# Fitting a helical minibinder to the repressor AcnR

How do you grip a surface that mixes greasy side chains with exposed backbone? Nonpolar groups need close packing, while backbone amides and carbonyls need hydrogen-bond partners once water is pushed aside. That was the problem posed by this site on AcnR, an HTH-type transcriptional repressor from Tsukamurella.

Target sequence: MSGPARRPGRRTGSPDTKAEILAAARTAFARGGMAGTTVRAVAEAAGVDSALVHHYFGTKQQLYLAALAIPVDPEVVRAPLREAPLDDAARALLRALLTMWDGPLRDVGVAVIRTNLGGDGDPAIVRGFLLEIALAELIGRMDDGPGDGLLRANLVVAQVFGLLVSRYVVGFEPLASLSADAVVDLAAPPLQRVITGPLHPPACD

Starting 76-residue minibinder: SRIEELKERIIELLKEILPLVEENGKPFDLQIFTIKIFFGAAAVASPNASEEYLEQKVESLEDFKAFLEEEIKKSQ

A model of the two together, with the target as the first chain:
Amino acid sequence: MSGPARRPGRRTGSPDTKAEILAAARTAFARGGMAGTTVRAVAEAAGVDSALVHHYFGTKQQLYLAALAIPVDPEVVRAPLREAPLDDAARALLRALLTMWDGPLRDVGVAVIRTNLGGDGDPAIVRGFLLEIALAELIGRMDDGPGDGLLRANLVVAQVFGLLVSRYVVGFEPLASLSADAVVDLAAPPLQRVITGPLHPPACD
Amino acid sequence: SRIEELKERIIELLKEILPLVEENGKPFDLQIFTIKIFFGAAAVASPNASEEYLEQKVESLEDFKAFLEEEIKKSQ
Repeated sequence: MSGPARRPGRRTGSPDTKAEILAAARTAFARGGMAGTTVRAVAEAAGVDSALVHHYFGTKQQLYLAALAIPVDPEVVRAPLREAPLDDAARALLRALLTMWDGPLRDVGVAVIRTNLGGDGDPAIVRGFLLEIALAELIGRMDDGPGDGLLRANLVVAQVFGLLVSRYVVGFEPLASLSADAVVDLAAPPLQRVITGPLHPPACD
Repeated sequence: SRIEELKERIIELLKEILPLVEENGKPFDLQIFTIKIFFGAAAVASPNASEEYLEQKVESLEDFKAFLEEEIKKSQ
């Protein structure tokens, strides 16, 4: 194999090349999020072959996490949802979220929600994280034929977001003062209906 | 314990970063911070998080804080 004397328009691997791919990925994901970005577009912006991007980072999902500088195993986040039976997923999800929100970062979370709601930028990064990383496995498990999993995930996010905003940001009583266990008992049945129940009229097409 | 010290450091860093993100005002940084809070809160809540994982979280947050401080300096 000949040495590295050639200078094609596309580079072979090096530490500088990896960093350049990450910089291009950050720019692309900031503009279009996960859904609006392809590995090919990132490779083109970085001046490399798509195969090299896959070599350094693996999947588009793994590239996304690397671009956010999140030292991941995303399994810390996803494993509790995967381990629960689907028929009990609503309780598992709510308990995990309420444990986090009742913890020491509550006020930081509240401030970030208020700031995100007040901004006029497209939340493409957060949307991509929720749908393609945090909830991706659950979406697959909820899909029961006509491609309903994504619609179900949208409805799950709607119910969860509404609950969190109402309890922690707005502070509606009596909801804000109920114990976490009481909130789970009250909110899990309607959420579970969205996860495993029939959609009527269904047509997610 | 070392694990509890690391969890406390993660909490402290996230609280310190919040006003920097608010002052910086850029939507991209706010979105990144939103996701870092999610992972930070999950790590703090996890009974099984390894010391190595928590150390990586602390380093990531220290780097993000330094980045934001530099960006704020540039805009002054």

Every structure and binding outcome here was a computer prediction, and none was measured. Each round applied substitutions to the incumbent, the best design up to that point.

## Round 1: Positions 28, 37 and 60

With F to M at position 28, I to V at position 37 and S to R at position 60, the binder was predicted to bind worse. In the incumbent, loop residue F28 lay against target A30 and I125, I37 in helix 2 met target V108 and V112, and S60 in helix 3 hydrogen-bonded to the target's A69 backbone. The variant could not be placed reliably, and no single substitution could be blamed.

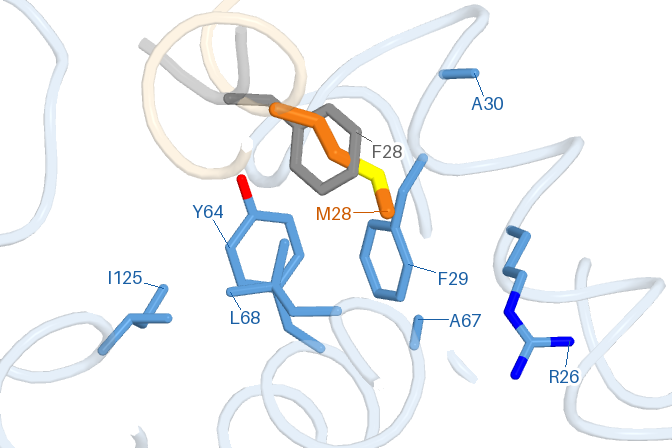
F to M at position 28 near target A30, L68 and I125, with the old side chain gray, the new one orange and target residues blue. Dashes in these pictures mark polar contacts in a single prediction; some don't hold up in repeat predictions, and the text doesn't count them.

## Round 2: Position 39

F to Y at position 39 made predicted affinity far lower. From helix 2, the phenylalanine had nestled among target I70, V72, V77 and F129. Tyrosine adds only a hydroxyl, which probably found neither room nor a polar partner there, although no dependable structure emerged to confirm this.

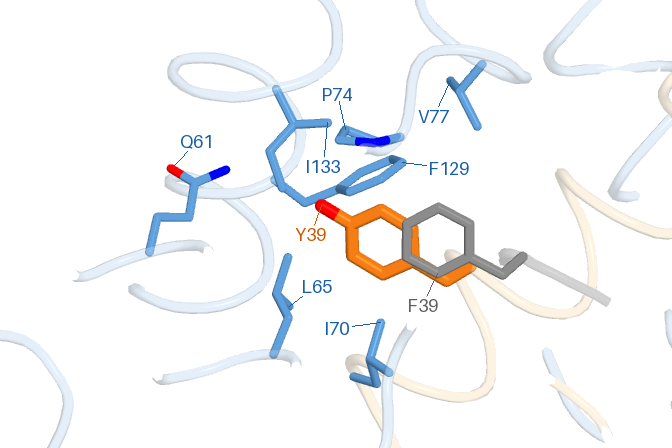
F to Y at position 39, with target I70, V77, F129 and I133.

## Round 3: Position 35

The modelled interface deteriorated sharply with I to T at position 35. This helix 2 isoleucine had contacted target I70, I125 and F129, and the variant had no convincing placement. The smaller, polar threonine plausibly left that hydrophobic patch poorly filled.

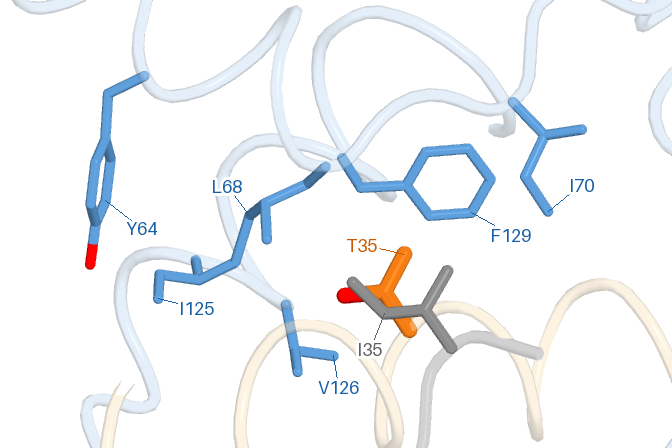
I to T at position 35, with target L68, I70, I125 and F129.

## Round 4: Position 31

Q to N at position 31 was predicted to impair binding severely. Near the start of helix 2, the glutamine had hydrogen-bonded to the backbone of target D122, A124, I125 and V126. Asparagine holds the same amide on a shorter arm, perhaps leaving it awkwardly placed and unsatisfied, but the variant's binding mode was too uncertain to tell.

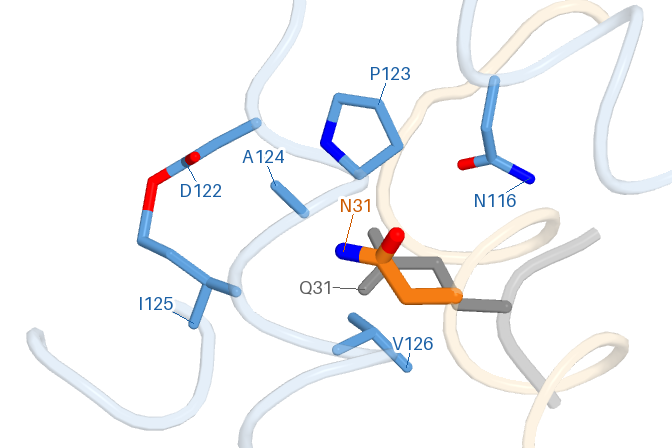
Q to N at position 31, beside target N116 and D122 through V126.

## Round 5: Positions 15 and 22

K to P at position 15 and E to D at position 22 were together expected to hurt badly. Both sat in helix 1, where the lysine only grazed target P104 and V108, and the glutamate target A111 and T115. Such light contacts did not explain the loss, and no reliable complex was obtained. Proline may have disrupted the helix itself. The starting design remained the incumbent.

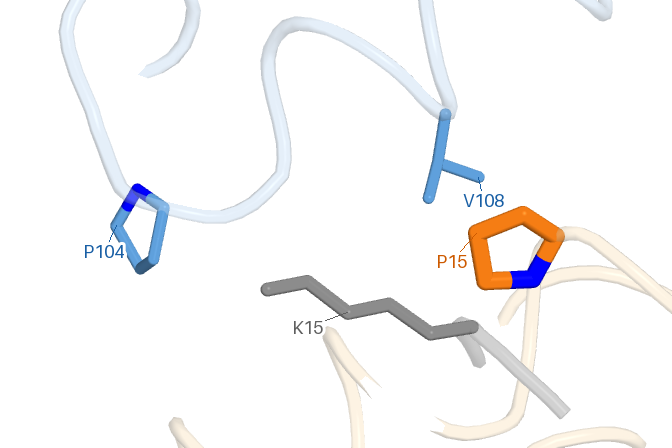
K to P at position 15 near target P104 and V108, with the variant overlaid on the earlier design's pose.

## Round 6: Positions 36 and 37

With K to Y at position 36 and I to F at position 37, predicted affinity was higher. In helix 2, binder K36 had hydrogen-bonded to the target's A69 backbone; the tyrosine bonded to the L68 backbone instead and leaned on target I70. Binder F37 kept the isoleucine's contacts with target V108 and V112 and extended to L105 and G109.

The rings probably covered enough extra nonpolar surface to offset packing lost by binder L30, F38 and F39. Neither was tested alone, and both were carried forward.

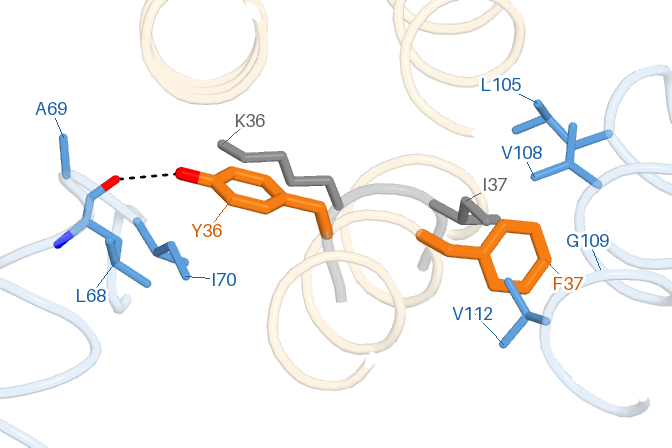
K to Y at position 36 and I to F at position 37, with target L68, I70, L105, V108 and V112.

## Round 7: Position 57

K to Q at position 57 was predicted to improve binding, and it joined the incumbent. The helix 3 lysine had scarcely reached target P71, whereas glutamine rested against it and hydrogen-bonded to its backbone. A neutral amide seemed well matched to that proline's carbonyl. Elsewhere, binder Q31 lost its bonds to the backbone of target D122 and I125.

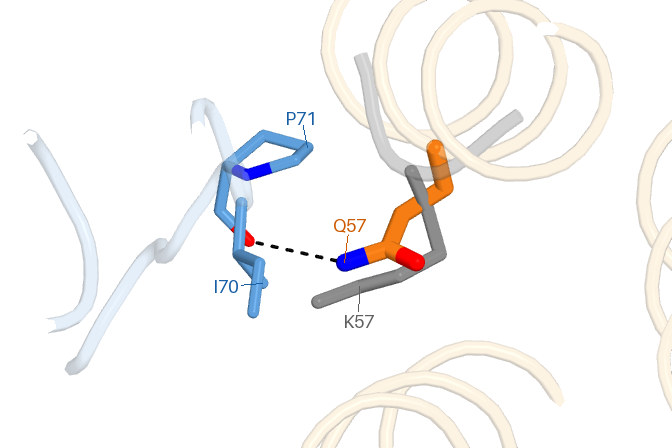
K to Q at position 57, beside target I70 and P71.

## Round 8: Positions 26, 30 and 45

After K to N at position 26, L to P at position 30 and A to Y at position 45, the modelled interface improved. Loop position 26 made no lasting target contact either way. In helix 2, binder L30 had contacted target T115 and D120, while proline merely brushed T115. Binder Y45 reached target T99 and M100, where alanine had made no steady contact.

Binder D29 also gained a backbone-to-backbone hydrogen bond with target A30, and binder Q31 a bond to target N116, while binder F28 lost some packing. Either the new ring or the rearrangement near the proline could have been responsible. All three substitutions were kept.

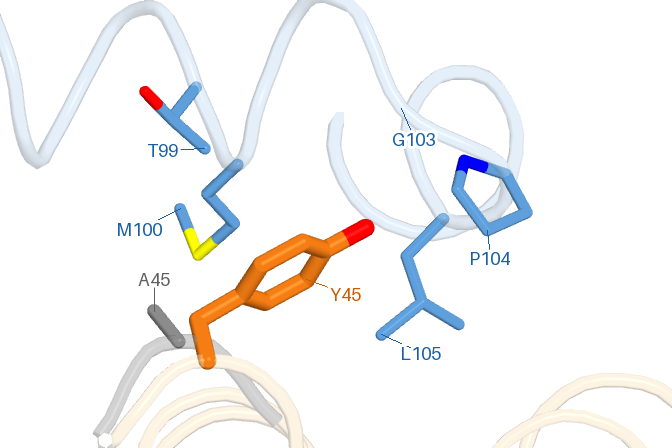
A to Y at position 45, with target T99, M100 and L105.

## Round 9: Positions 17, 32 and 56

The combination of I to T at position 17, I to T at position 32 and Q to K at position 56 was predicted to bind worse. Position 17 in helix 1 had no steady target contact, and position 56 in helix 3 touched target P71 before and after. The clearest change was at position 32 in helix 2, which kept target L68 but traded packing against A30 for a hydrogen bond to Y64.

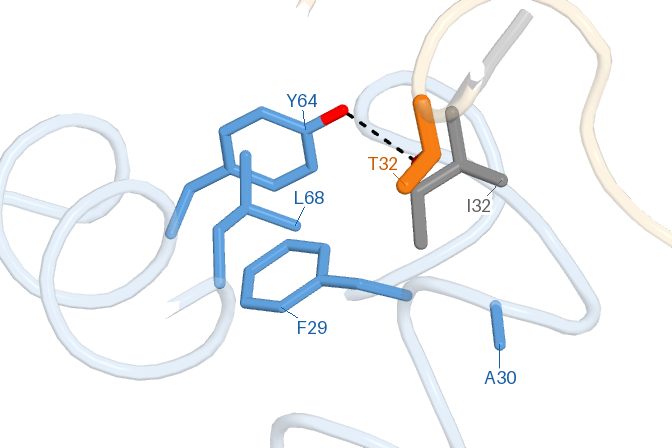
I to T at position 32, with target A30, Y64 and L68.

## Round 10: Position 32

On its own, I to T at position 32 lowered predicted affinity. Threonine again hydrogen-bonded to target Y64, this time losing the packing against both A30 and L68. The new bond apparently did not repay the lost hydrophobic contact, which could also account for round 9.

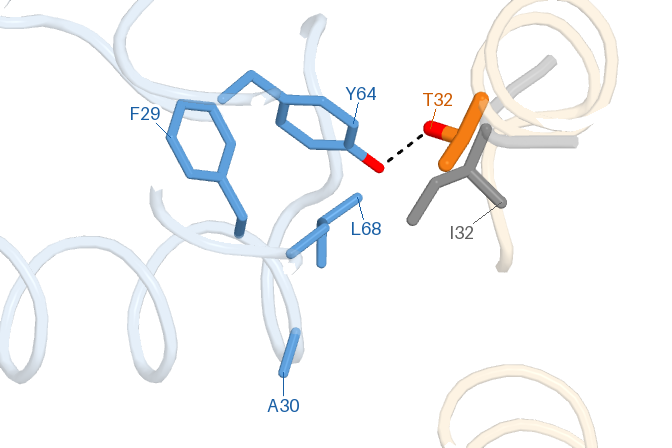
I to T at position 32, among target F29, A30, Y64 and L68.

## Round 11: Position 56

Q to K at position 56 left predicted binding about the same and was not adopted. Both side chains lay against target P71, suggesting that their methylene groups mattered more than the chemistry of their tips.

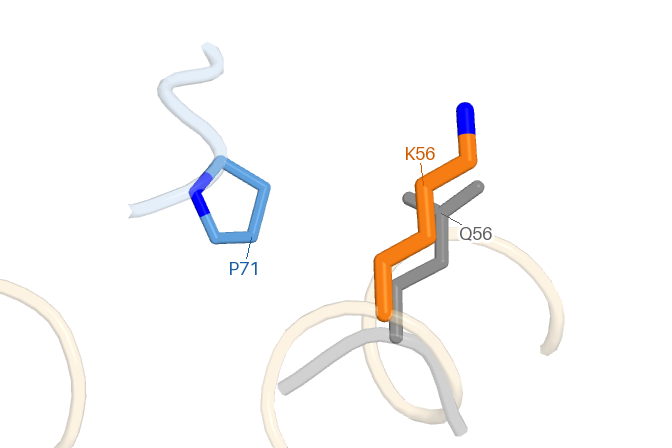
Q to K at position 56, next to target P71.

## Round 12: Positions 17 and 31

I to T at position 17 with Q to G at position 31 made little difference to predicted affinity, so the incumbent stayed. Position 17 again had no steady contact. Binder Q31 had hydrogen-bonded to target N116 and the D122 backbone, while glycine only skimmed the surface.

The contacts did not explain this tolerance, a contrast with round 4. The remodelled interface may have relied less on glutamine, or a misplaced amide may have cost more than none. Compensation from position 17 was not excluded.

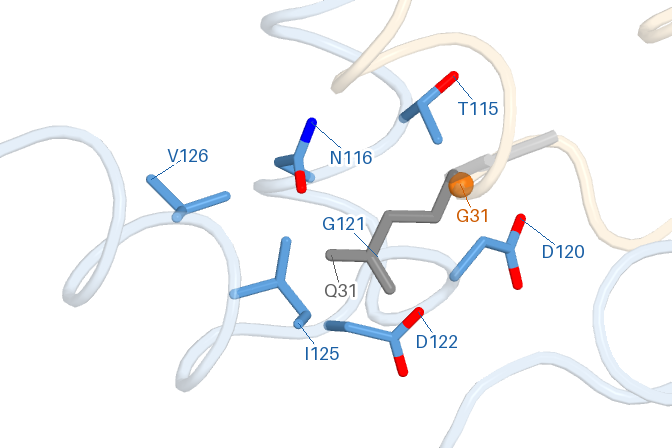
Q to G at position 31, with target N116, G121, D122 and I125.

## Round 13: Positions 45 and 67

Y to F at position 45 plus F to M at position 67 was predicted to bind far worse. Binder F45 retained target M100 but lost T99. In helix 3, binder F67 had spread across target R26, T27 and A30, whereas methionine hardly reached R26. Binder D29 and I32 also lost their hold on target A30. Removing the ring at 67 looked like the larger disruption, but the substitutions were never separated.

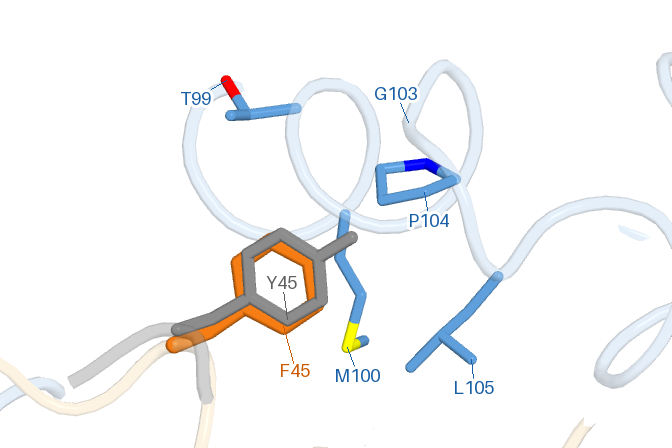
Y to F at position 45, with target T99, M100 and L105.

## Round 14: Positions 32 and 35

Predicted affinity fell steeply with I to T at position 32 and I to G at position 35. Binder I32 had covered target A30 and L68, and binder I35 target L68, I70, I125 and F129. No trustworthy complex remained. Beyond the cost seen in round 10, glycine probably left a cavity and loosened helix 2, consistent with round 3.

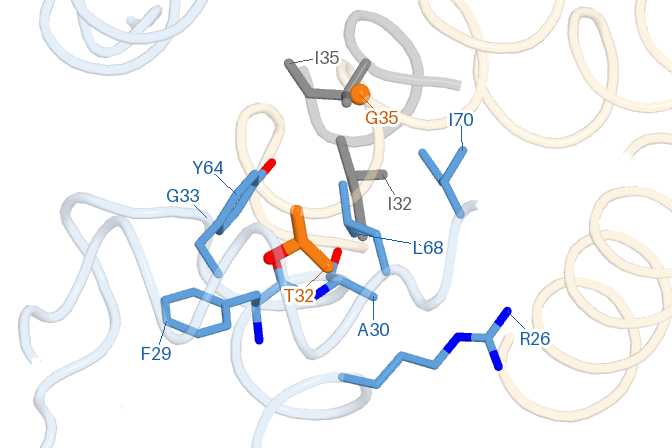
I to T at position 32 and I to G at position 35 near target A30, L68 and I70, with the variant overlaid on the earlier design's pose.

## Round 15: Position 28

F to D at position 28 was expected to hurt binding. The phenylalanine had rested on target A30; aspartate instead touched target I125 and hydrogen-bonded to the D122 backbone. Binder D29 lost its bond to target A30, and binder Q31 its bond to target N116. As at position 32, a new polar contact seemed to cost more than it returned.

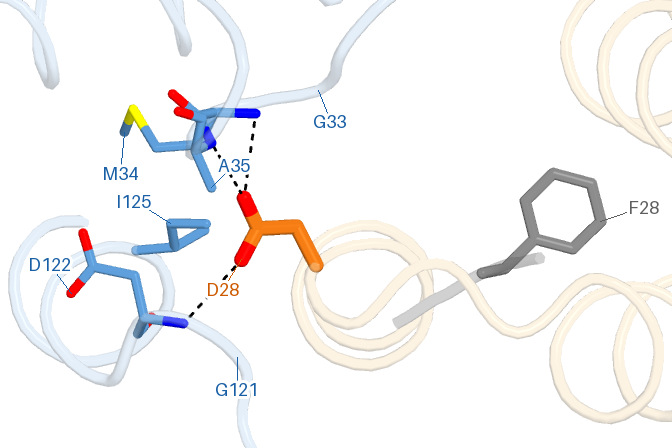
F to D at position 28 near target G33, D122 and I125, with the old binder overlaid on the new pose.

## The resulting design

The best design came from round 8 and was predicted to bind far better than the start. Its new residues were N26, P30, Y36, F37, Y45 and Q57.

Final sequence: SRIEELKERIIELLKEILPLVEENGNPFDPQIFTIYFFFGAAAVYSPNASEEYLEQQVESLEDFKAFLEEEIKKSQ

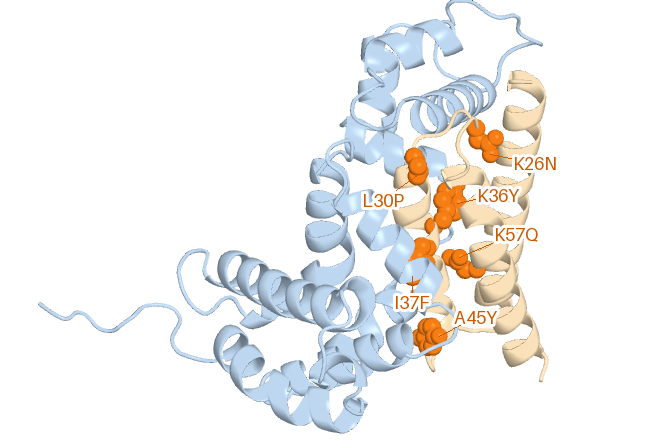
The whole final complex, with the target pale blue, the binder pale orange and side chains that differ from the start as orange spheres.

## What this target wanted

The predictions favored a hydrophobic face on binder helix 2: isoleucines at 32 and 35 against target L68 and its neighbors, and phenylalanine at 39 against target I70, V72 and F129. They also favored designs with aromatics at binder positions 36, 37, 45 and 67, though that evidence came from combined substitutions. Around this core, useful polar groups appeared to be those that met target backbone without sacrificing packing, as binder Q57 did at target P71. Position 56 accepted glutamine or lysine.

The predictions argued against small or polar residues at 32 and 35, a hydroxyl on the ring at 39, aspartate at 28, asparagine at 31 in the starting context and, less certainly, proline within helix 1.